Target, an anti-sigma factor antagonist from Streptomycetaceae: MRTFHVGVTERPDRTVVTLTGELDSDTCPRVTRVTDTVSLTGRTLGLDLSGVSFMDSSGLNMLLVLRLRAEAENGALELYGMQEQGRRLLQLTGAGVLFSVRPALAV

Starting design, a 92-residue minibinder: SESLQKRLLYILELSAALGYFLERDGDEEFRELFKFAHRFANKFIKLLLDAEGMPEEEQEKVLEEIEKRFEKEEKSVEEKVDELFEKYRRRR

Predicted starting complex, target first:
């Protein structure tokens, strides 16, 4: 099993979920199990993607599902530190307009 | 090209919406439509990525062929969506 990590940091105004590794059909369920435990009601979910070196269409689908959930719960989804490969996937599909893509979080 | 991106994005959003309902409802018809929509989107994402790897002089022709194929196959996705929506509406 390849190394993939999901971490959670609570902040006053948001919950930050930090991912490390590759987002694909094998790893996305692990992220979903964690994000299912996070309440988005009136809060921002920050997804720190600075450690994500690869994302395929399964990863994109997961982000789109999280966006739908954030809207349904009257919250927001923000993506931090997306690497070049992920940004290219968003550009290719036109999905970039759907997300708030921000620089990597300060350490 | 912008038209293709918008339609591909629609299919991706549809796939995400279906996936969202699977977690809440678990209806087998939603599962099958989700798989169909997801495979459809993946196929065209791969075709577009392959086209970007081609010499620039060939890209326009290949992109036109991809767009024509997408329009032809998109109708099948729309028909499946309409069928499911009609069934779901009647159950309500």
């Amino acid at each position: 099993m390849r190394t993939f990590h999901v971490g959670v940091t609570e902040r006053p105004d948001r919950t930050v979920v930090t991912l490390t590794g590759e987002l694909d059909s094998d790893t996305c369920p692990r992220v979903t199990r964690v994000t299912d435990t996070v309440s988005l009601t009136g809060r921002t979910l920050g997804l720190d993607l600075s450690g994500v070196s690869f994302m395929d269409s399964s990863g994109l689908n997961m982000l789109l599902v999280l966006r739908l959930r954030a809207e349904a719960e009257n919250g927001a989804l923000e993506l931090y530190g997306m690497q070049e490969q992920g940004r290219r996937l968003l550009q290719l599909t036109g999905a970039g307009v759907l997300f708030s893509v921000r620089p990597a979080l300060a350490v | 090209s912008e038209s293709l991106q918008k339609r591909l994005l629609y299919i991706l959003e549809l796939s995400a919406a279906l996936g969202y309902f699977l977690e809440r409802d678990g209806d087998e018809e939603f599962r099958e439509l989700f798989k169909f929509a997801h495979r459809f989107a993946n196929k065209f994402i791969k075709l577009l990525l392959d086209a970007e790897g081609m010499p620039e002089e060939e890209q326009e022709k290949v992109l036109e062929e991809i767009e024509k194929r997408f329009e032809k196959e998109e109708k099948s996705v729309e028909e499946k969506v309409d069928e499911l929506f009609e069934k779901y509406r009647r159950r309500r």

The site is mostly helical. On the target, Leu60, Leu64, Val65, Leu68, Leu92 and Leu98 offer greasy surface, Ser57, Ser58 and Asn61 offer hydrogen bonds, and Asp36, Arg67, Arg69 and Arg88 carry charge, with Gly94 in a loop. The binder covers this with two helices. From helix 1, Leu9, Leu12, Ala16 and Tyr20 rest on the target, while Gln5 hydrogen-bonds to the backbone of Gln91 and Leu92. From helix 2, His38, Asn42 and Ile45 meet Ser57, and Glu52 pairs with Arg88. Structures and outcomes alike are computed: each verdict condenses a prediction model's view of the interface, and nothing here has been measured at the bench. Each round starts from the working design, the best-ranked version so far.

The first round changes helix 1 where it runs close to the target. Model output for alanine 16 to methionine: severely impaired binding to the target. The working design stays as it is. Ala16 touches target Leu64 and Val65, and its backbone hydrogen-bonds to Asn61; the model cannot place Met16 with confidence. Probably the longer side chain is too big for a spot that alanine fits.

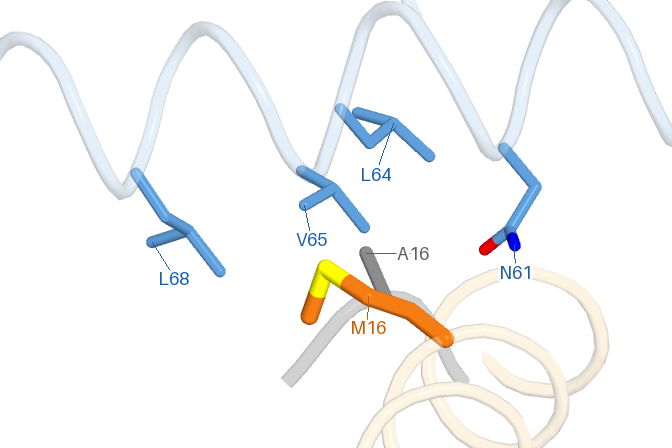
Alanine 16 to methionine, with the old side chain in gray, the new one in orange and target residues Asn61, Leu64, Val65 and Leu68 in blue. The close-ups each come from a single predicted structure, whose polar contacts are dashed; some don't hold up in repeat predictions, and the text doesn't count them.

The next round stays on helix 1, one turn along. Variant glycine 19 to glutamine behaves as an improved binder in the prediction, and it becomes the working design. Gly19 has no steady contact with the target. Gln19 hydrogen-bonds to target Asn61 and lies against Val65, so the likely gain is a polar side chain where there was none.

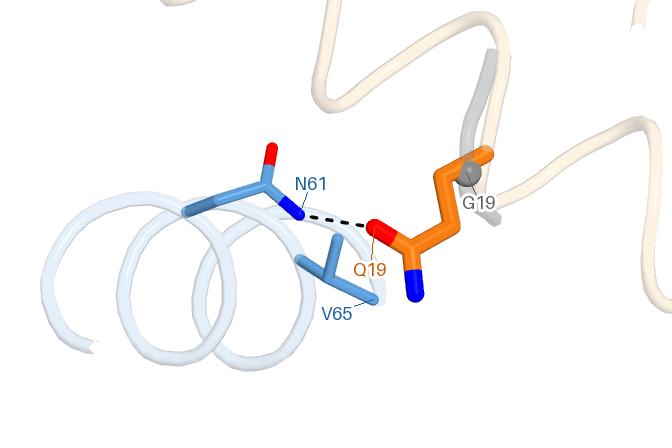
Glycine 19 to glutamine, beside target residues Asn61 and Val65.

It is through tyrosine 20 to leucine, also on helix 1, that the binder is modified next, and its predicted affinity for the target falls. The substitution is dropped. Tyr20 lies across target Val65, Leu68 and Arg69; Leu20 keeps the last two but loses Val65, and the binder's Leu12 loses Leu60. A smaller side chain without the aromatic ring plausibly covers less of this patch.

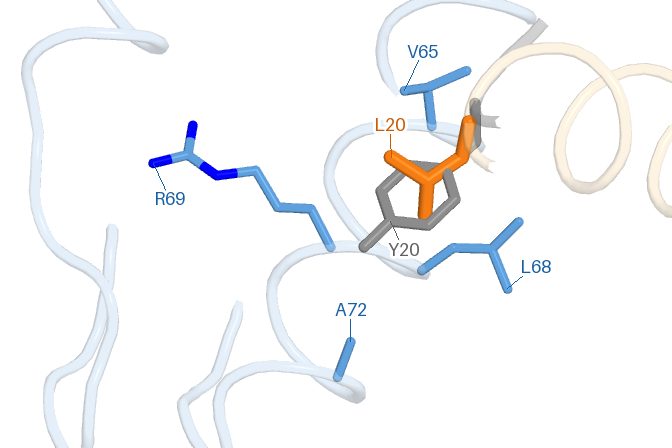
Tyrosine 20 to leucine, near target residues Val65, Leu68, Arg69 and Ala72.

Three helix 1 substitutions come together: leucine 12 to isoleucine, alanine 17 to serine and tyrosine 20 to serine. They may render the binder, relative to the working design, far less potent at binding the target, so the model suggests, and none is kept. Ile12 holds Leu60 and Thr93 and adds Leu64, and position 17 only grazes Leu68 either way. Ser20 has no steady contact, and elsewhere Leu8 loses Thr93 and Glu13 its salt bridge with target Arg67. The small, polar Ser20 is a plausible contributor, but the round cannot separate the three.

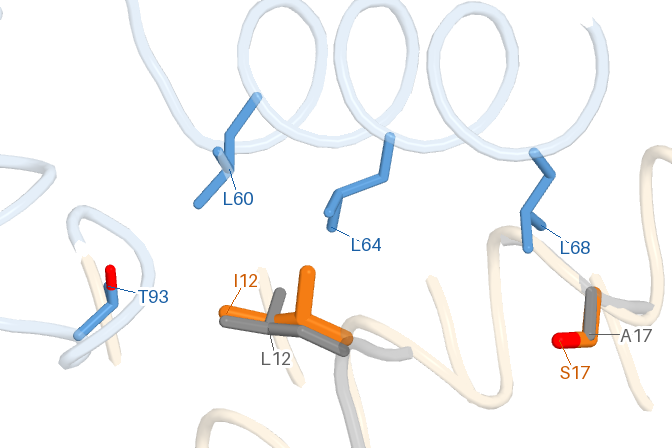
Leucine 12 to isoleucine and alanine 17 to serine, with target residues Leu60, Leu64, Leu68 and Thr93.

Attention moves to helix 2. Model output for histidine 38 to tyrosine: essentially unaltered binding to the target. The working design is unchanged. His38 sits against target Ser57 and Asn61; Tyr38 keeps Asn61 and trades Ser57 for Ser58, to which it also hydrogen-bonds. One polar aromatic seems to stand in for another.

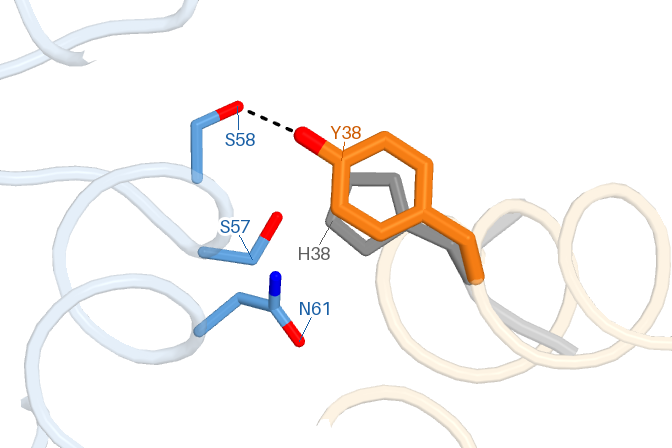
Histidine 38 to tyrosine, facing target residues Ser57, Ser58 and Asn61.

At the same position, variant histidine 38 to threonine behaves as a compromised binder by prediction, and histidine stays. Thr38 has no steady contact, so Ser57 and Asn61 both lose their partner. Threonine is polar too, which points to its short side chain as the likely shortfall.

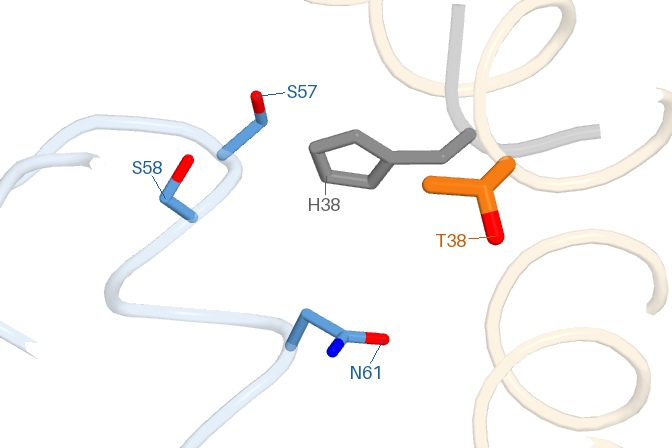
Histidine 38 to threonine, facing target residues Ser57, Ser58 and Asn61.

It is through isoleucine 45 to alanine, further along helix 2, that the binder is modified, and its predicted affinity for the target falls steeply. Isoleucine is retained. Ile45 presses on target Ser57 and Thr93, whereas Ala45 makes only slight contact with them and with Leu89. Gln5, over on helix 1, also loses Thr93 and Gly94. The simplest inference is that alanine is too small to fill the space.

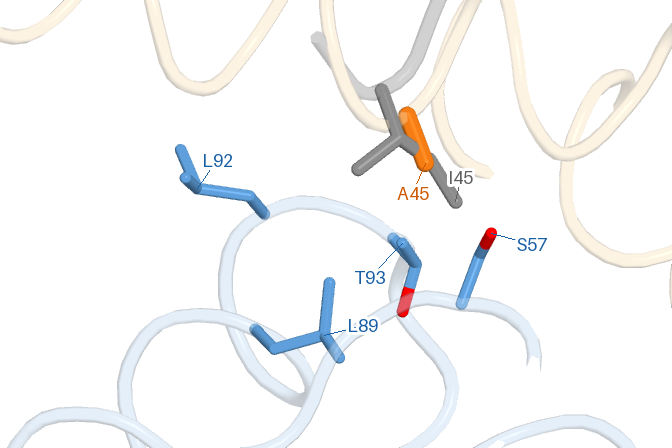
Isoleucine 45 to alanine, among target residues Ser57, Leu89, Leu92 and Thr93.

Phenylalanine 34 to tyrosine, on helix 2, may render the binder, relative to the working design, about equally potent at binding the target, on the model's reading. It is not carried forward. Phe34 has only a marginal touch on target Asn61, and Tyr34 has no steady contact. With so little interface at stake, an added hydroxyl would be expected to matter little.

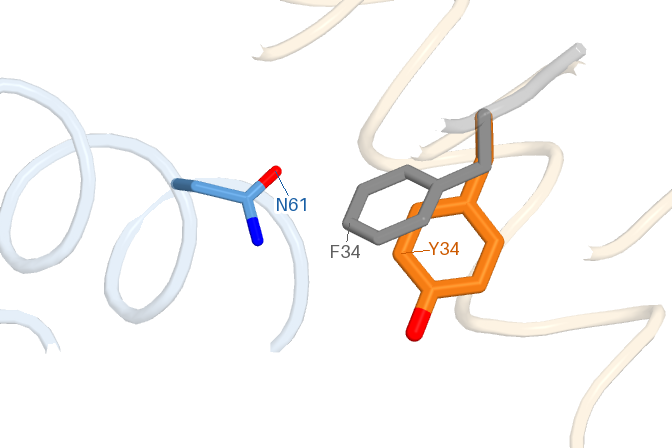
Phenylalanine 34 to tyrosine, near target residue Asn61.

Position 38 returns. Model output for histidine 38 to glutamine: binding to the target about unaltered. Histidine remains in the working design. Gln38 still touches Asn61 and now hydrogen-bonds to target Ser57, both to its side chain and to its backbone. Glutamine is polar and long enough to replace what histidine provides, which may be why nothing much shifts.

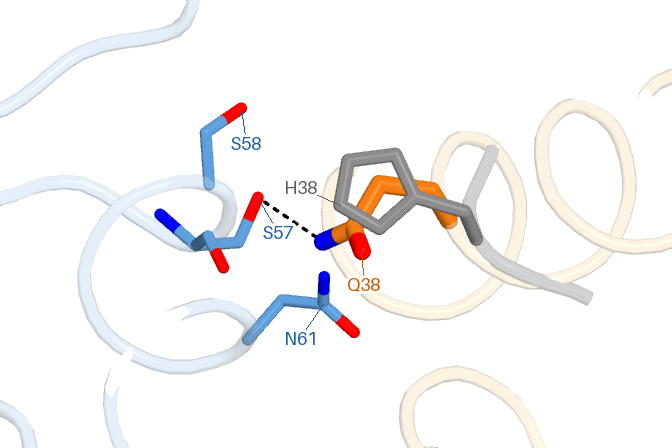
Histidine 38 to glutamine, facing target residues Ser57, Ser58 and Asn61.

Another triple follows: leucine 12 to alanine on helix 1, with histidine 38 to arginine and isoleucine 45 to valine on helix 2. The variant behaves as a badly compromised binder in the prediction, and all three are discarded. Ala12 loses target Leu60 and Thr93, Val45 keeps Ser57 but loses Thr93, and Arg38 exchanges its predecessor's contacts for a hydrogen bond to Ser58. Two greasy side chains shrink at once, a likely cost, though the shares cannot be divided.

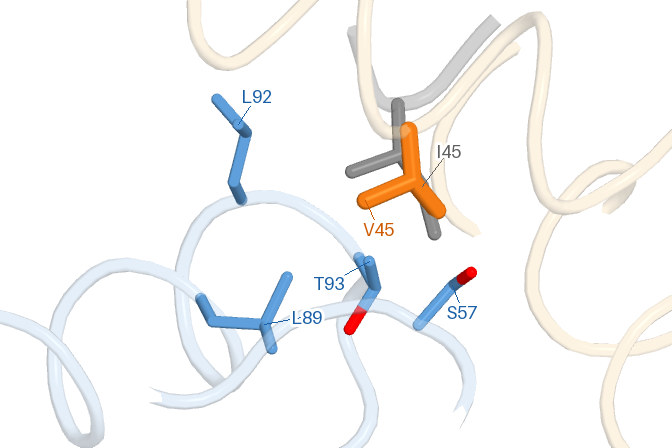
Isoleucine 45 to valine, among target residues Ser57, Leu89, Leu92 and Thr93.

It is through glutamate 52 to phenylalanine, towards the far end of helix 2, that the binder is modified, and its predicted affinity for the target roughly holds steady. Glutamate stays. Glu52 forms a salt bridge with target Arg88; Phe52 gives that up and lies on Leu92 instead. Greasy contact may be paying for the lost charge pair.

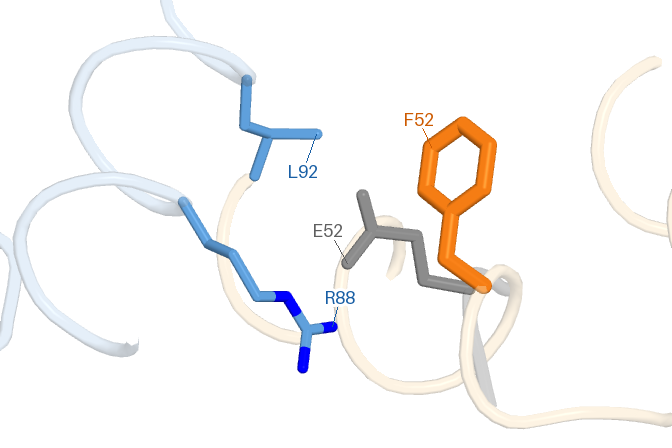
Glutamate 52 to phenylalanine, near target residues Arg88 and Leu92.

Asparagine 42 to aspartate, on helix 2, may render the binder, relative to the working design, more potent at binding the target, the model predicts, and the substitution is carried forward. Asn42 and Asp42 both touch and hydrogen-bond to target Ser57. Nearby, Ser15 gains a hydrogen bond to Asn61, while Leu8 loses Thr93 and Ile45 loses Ser57. These contacts do not clearly explain the gain.

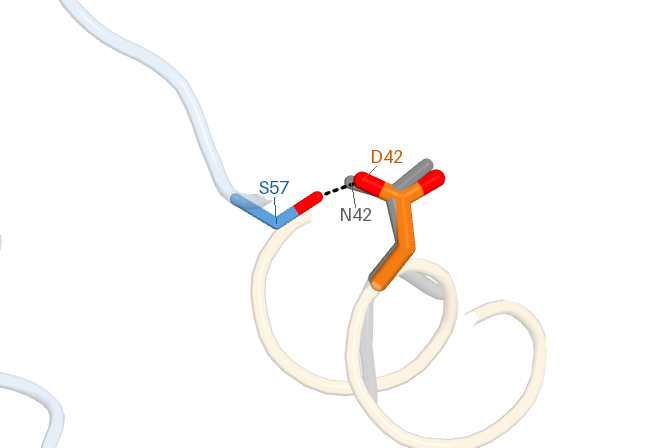
Asparagine 42 to aspartate, beside target residue Ser57.

Three helix 1 positions now change together. Model output for glutamine 5 to arginine, glutamate 13 to alanine and alanine 16 to isoleucine: severely impaired binding to the target. The working design stands. Beforehand, Gln5 bonds to the backbone of Gln91 and Leu92, Glu13 pairs with target Arg67, and Ala16 nestles against Leu64 and Val65. None of the replacements is placed confidently, so the individual effects cannot be read.

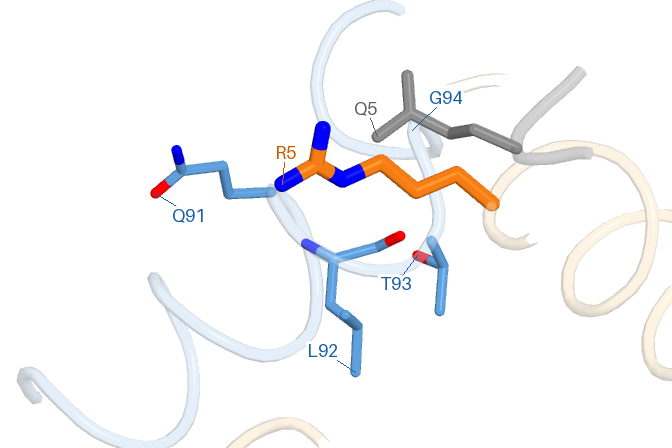
Glutamine 5 to arginine, near target residues Gln91, Leu92, Thr93 and Gly94.

The next set spans both helices: leucine 9 to arginine, tyrosine 20 to methionine and histidine 38 to tyrosine. The variant behaves as a compromised binder by prediction, and none is adopted. Arg9 keeps target Gly94, Ala95 and Leu98 and bonds to the backbone of Gly94; Met20 keeps Leu68 and Arg69; Tyr38 gains Ser58 and Asn61. Against that, Gln5 loses its bond to Leu92 and Ala16 its backbone bond to Asn61. The local contacts look sound, so the decline is not well explained.

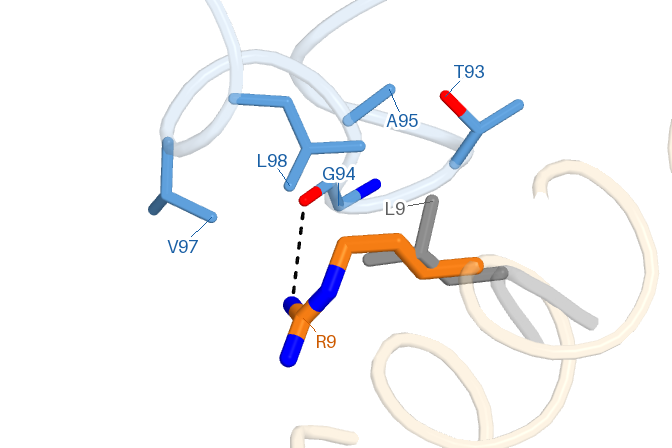
Leucine 9 to arginine, near target residues Thr93, Gly94, Ala95, Val97 and Leu98.

It is through glutamate 23 to arginine on helix 1, with leucine 49 to methionine and glutamate 52 to aspartate on helix 2, that the binder is modified, and its predicted affinity for the target rises. All three enter the working design. Arg23 forms a salt bridge with target Asp36, where Glu23 made only faint contacts. Met49 stays on Leu92, and Asp52 keeps the Arg88 salt bridge while also touching Leu92. Opposite charges at position 23 are an attractive explanation, but the three arrive together.

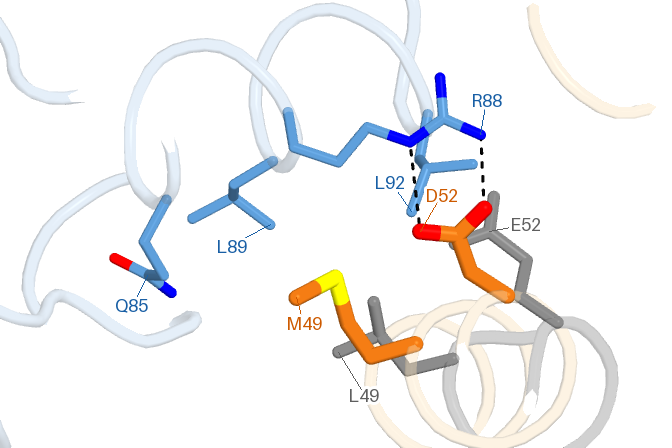
Glutamate 52 to aspartate and leucine 49 to methionine, near target residues Gln85, Arg88, Leu89 and Leu92.

Histidine 38 to glycine, on helix 2, may render the binder, relative to the working design, far less potent at binding the target, according to the model. Histidine is kept. Gly38 has no side chain to offer Ser57 and makes no steady contact; Ser15 also loses its hydrogen bond to Asn61. The missing side chain is the probable cause.

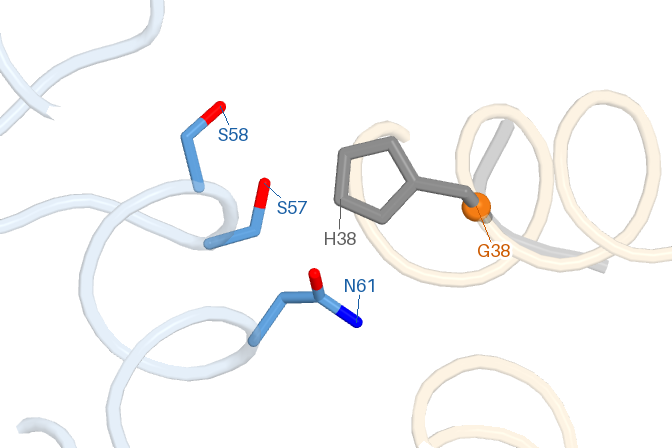
Histidine 38 to glycine, facing target residues Ser57, Ser58 and Asn61.

Arginine is tried again at position 5, in company. Model output for glutamine 5 to arginine, glycine 26 to serine and phenylalanine 34 to valine: severely impaired binding to the target. All three are rejected. Arg5 still bonds to the backbone of Leu92 but loses that of Gln91. Position 26, in a loop, has no steady contact before or after, and Val34 loses a faint touch on Asn61. Leu12 loses Leu60 and Thr93, a greasy loss that may contribute, though its origin among the three is unclear.

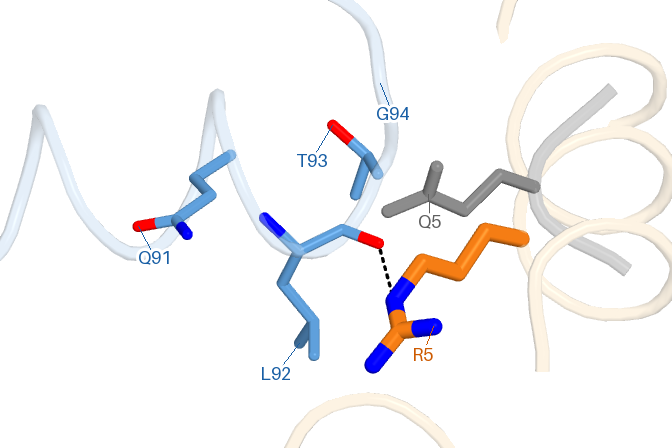
Glutamine 5 to arginine, near target residues Gln91, Leu92, Thr93 and Gly94.

Alanine 17 to glutamine on helix 1 joins isoleucine 45 to glutamine and aspartate 52 to asparagine on helix 2. The variant behaves as a compromised binder in the prediction, and the working design is untouched. Gln17 gains contact with target Leu68, but Gln45 swaps Ser57 and Thr93 for Leu89, and Asn52 keeps Leu92 without the Arg88 salt bridge. Polarity at 45 and lost charge at 52 are both plausible costs, and they cannot be told apart.

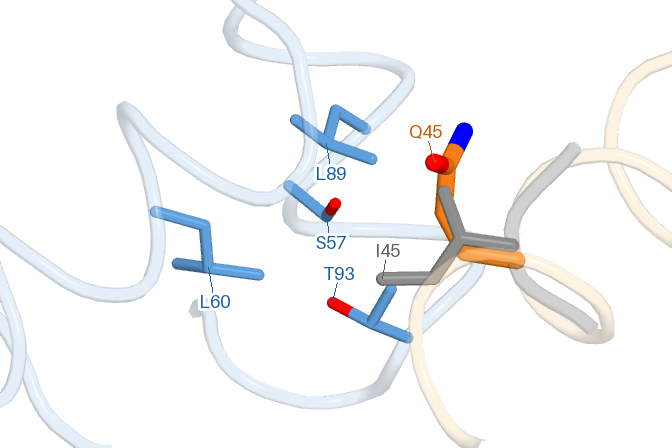
Isoleucine 45 to glutamine, among target residues Ser57, Leu60, Leu89 and Thr93.

It is through glutamate 13 to isoleucine, on helix 1, that the binder is modified, and its predicted affinity for the target falls. Glutamate remains. Ile13 still rests on target Leu98 but cannot form the salt bridge with Arg67, and the lost charge is the likely reason. A regained backbone bond from Ala16 to Asn61 does not make up for it.

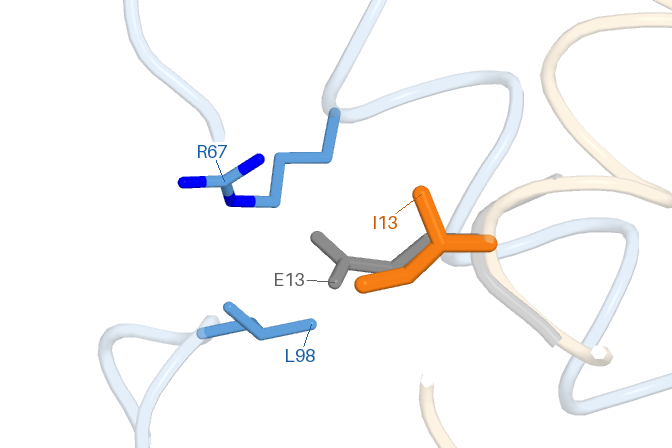
Glutamate 13 to isoleucine, near target residues Arg67 and Leu98.

The best design overall is therefore the one set by the triple at positions 23, 49 and 52, which also carries Gln19 and Asp42. It ranks far better than the start, with a confidently predicted interface: SESLQKRLLYILELSAALQYFLRRDGDEEFRELFKFAHRFADKFIKLLMDADGMPEEEQEKVLEEIEKRFEKEEKSVEEKVDELFEKYRRRR

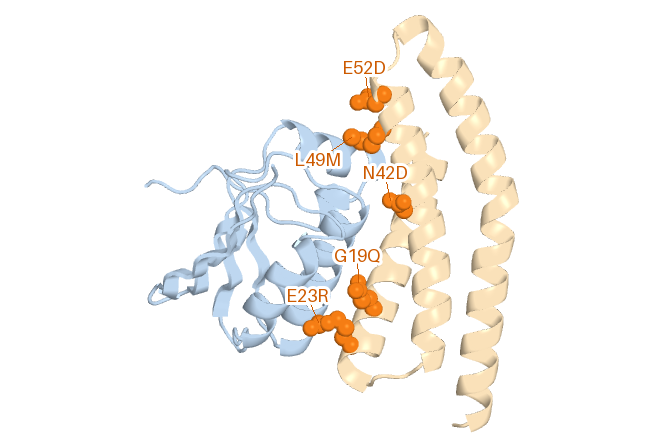
The whole final complex, with the target in pale blue, the binder in pale orange and the side chains that differ from the start as orange spheres.

What the predictions favor here is a two-helix binder that matches the target's greasy patches and its charges separately. On helix 2, position 45 wants a bulky greasy side chain against Ser57 and Thr93: alanine alone is costly, and valine and glutamine appear only in losing combinations. Position 38 wants a side chain with reach; histidine, tyrosine and glutamine rank alike, while threonine and glycine fall short. Aspartate suits position 42, for reasons the contacts leave open.

On helix 1, position 16 should stay small, since methionine fails alone and isoleucine fails in company. Position 20 favors tyrosine: leucine is worse by itself, and serine and methionine sit in losing sets. Leucine at 12 looks worth keeping, though its replacements were never tested singly. Glutamine at 19 earns its place beside Asn61 and Val65.

For charge, glutamate at 13 answers Arg67, and arginine at 23 probably helps by answering Asp36, though it came with two other changes. An acid at 52 can pair with Arg88, yet phenylalanine does about as well there, so the charge is useful rather than essential. Arginine at position 5 is best avoided for now, as both sets containing it rank far worse, but its own share of the blame is unknown.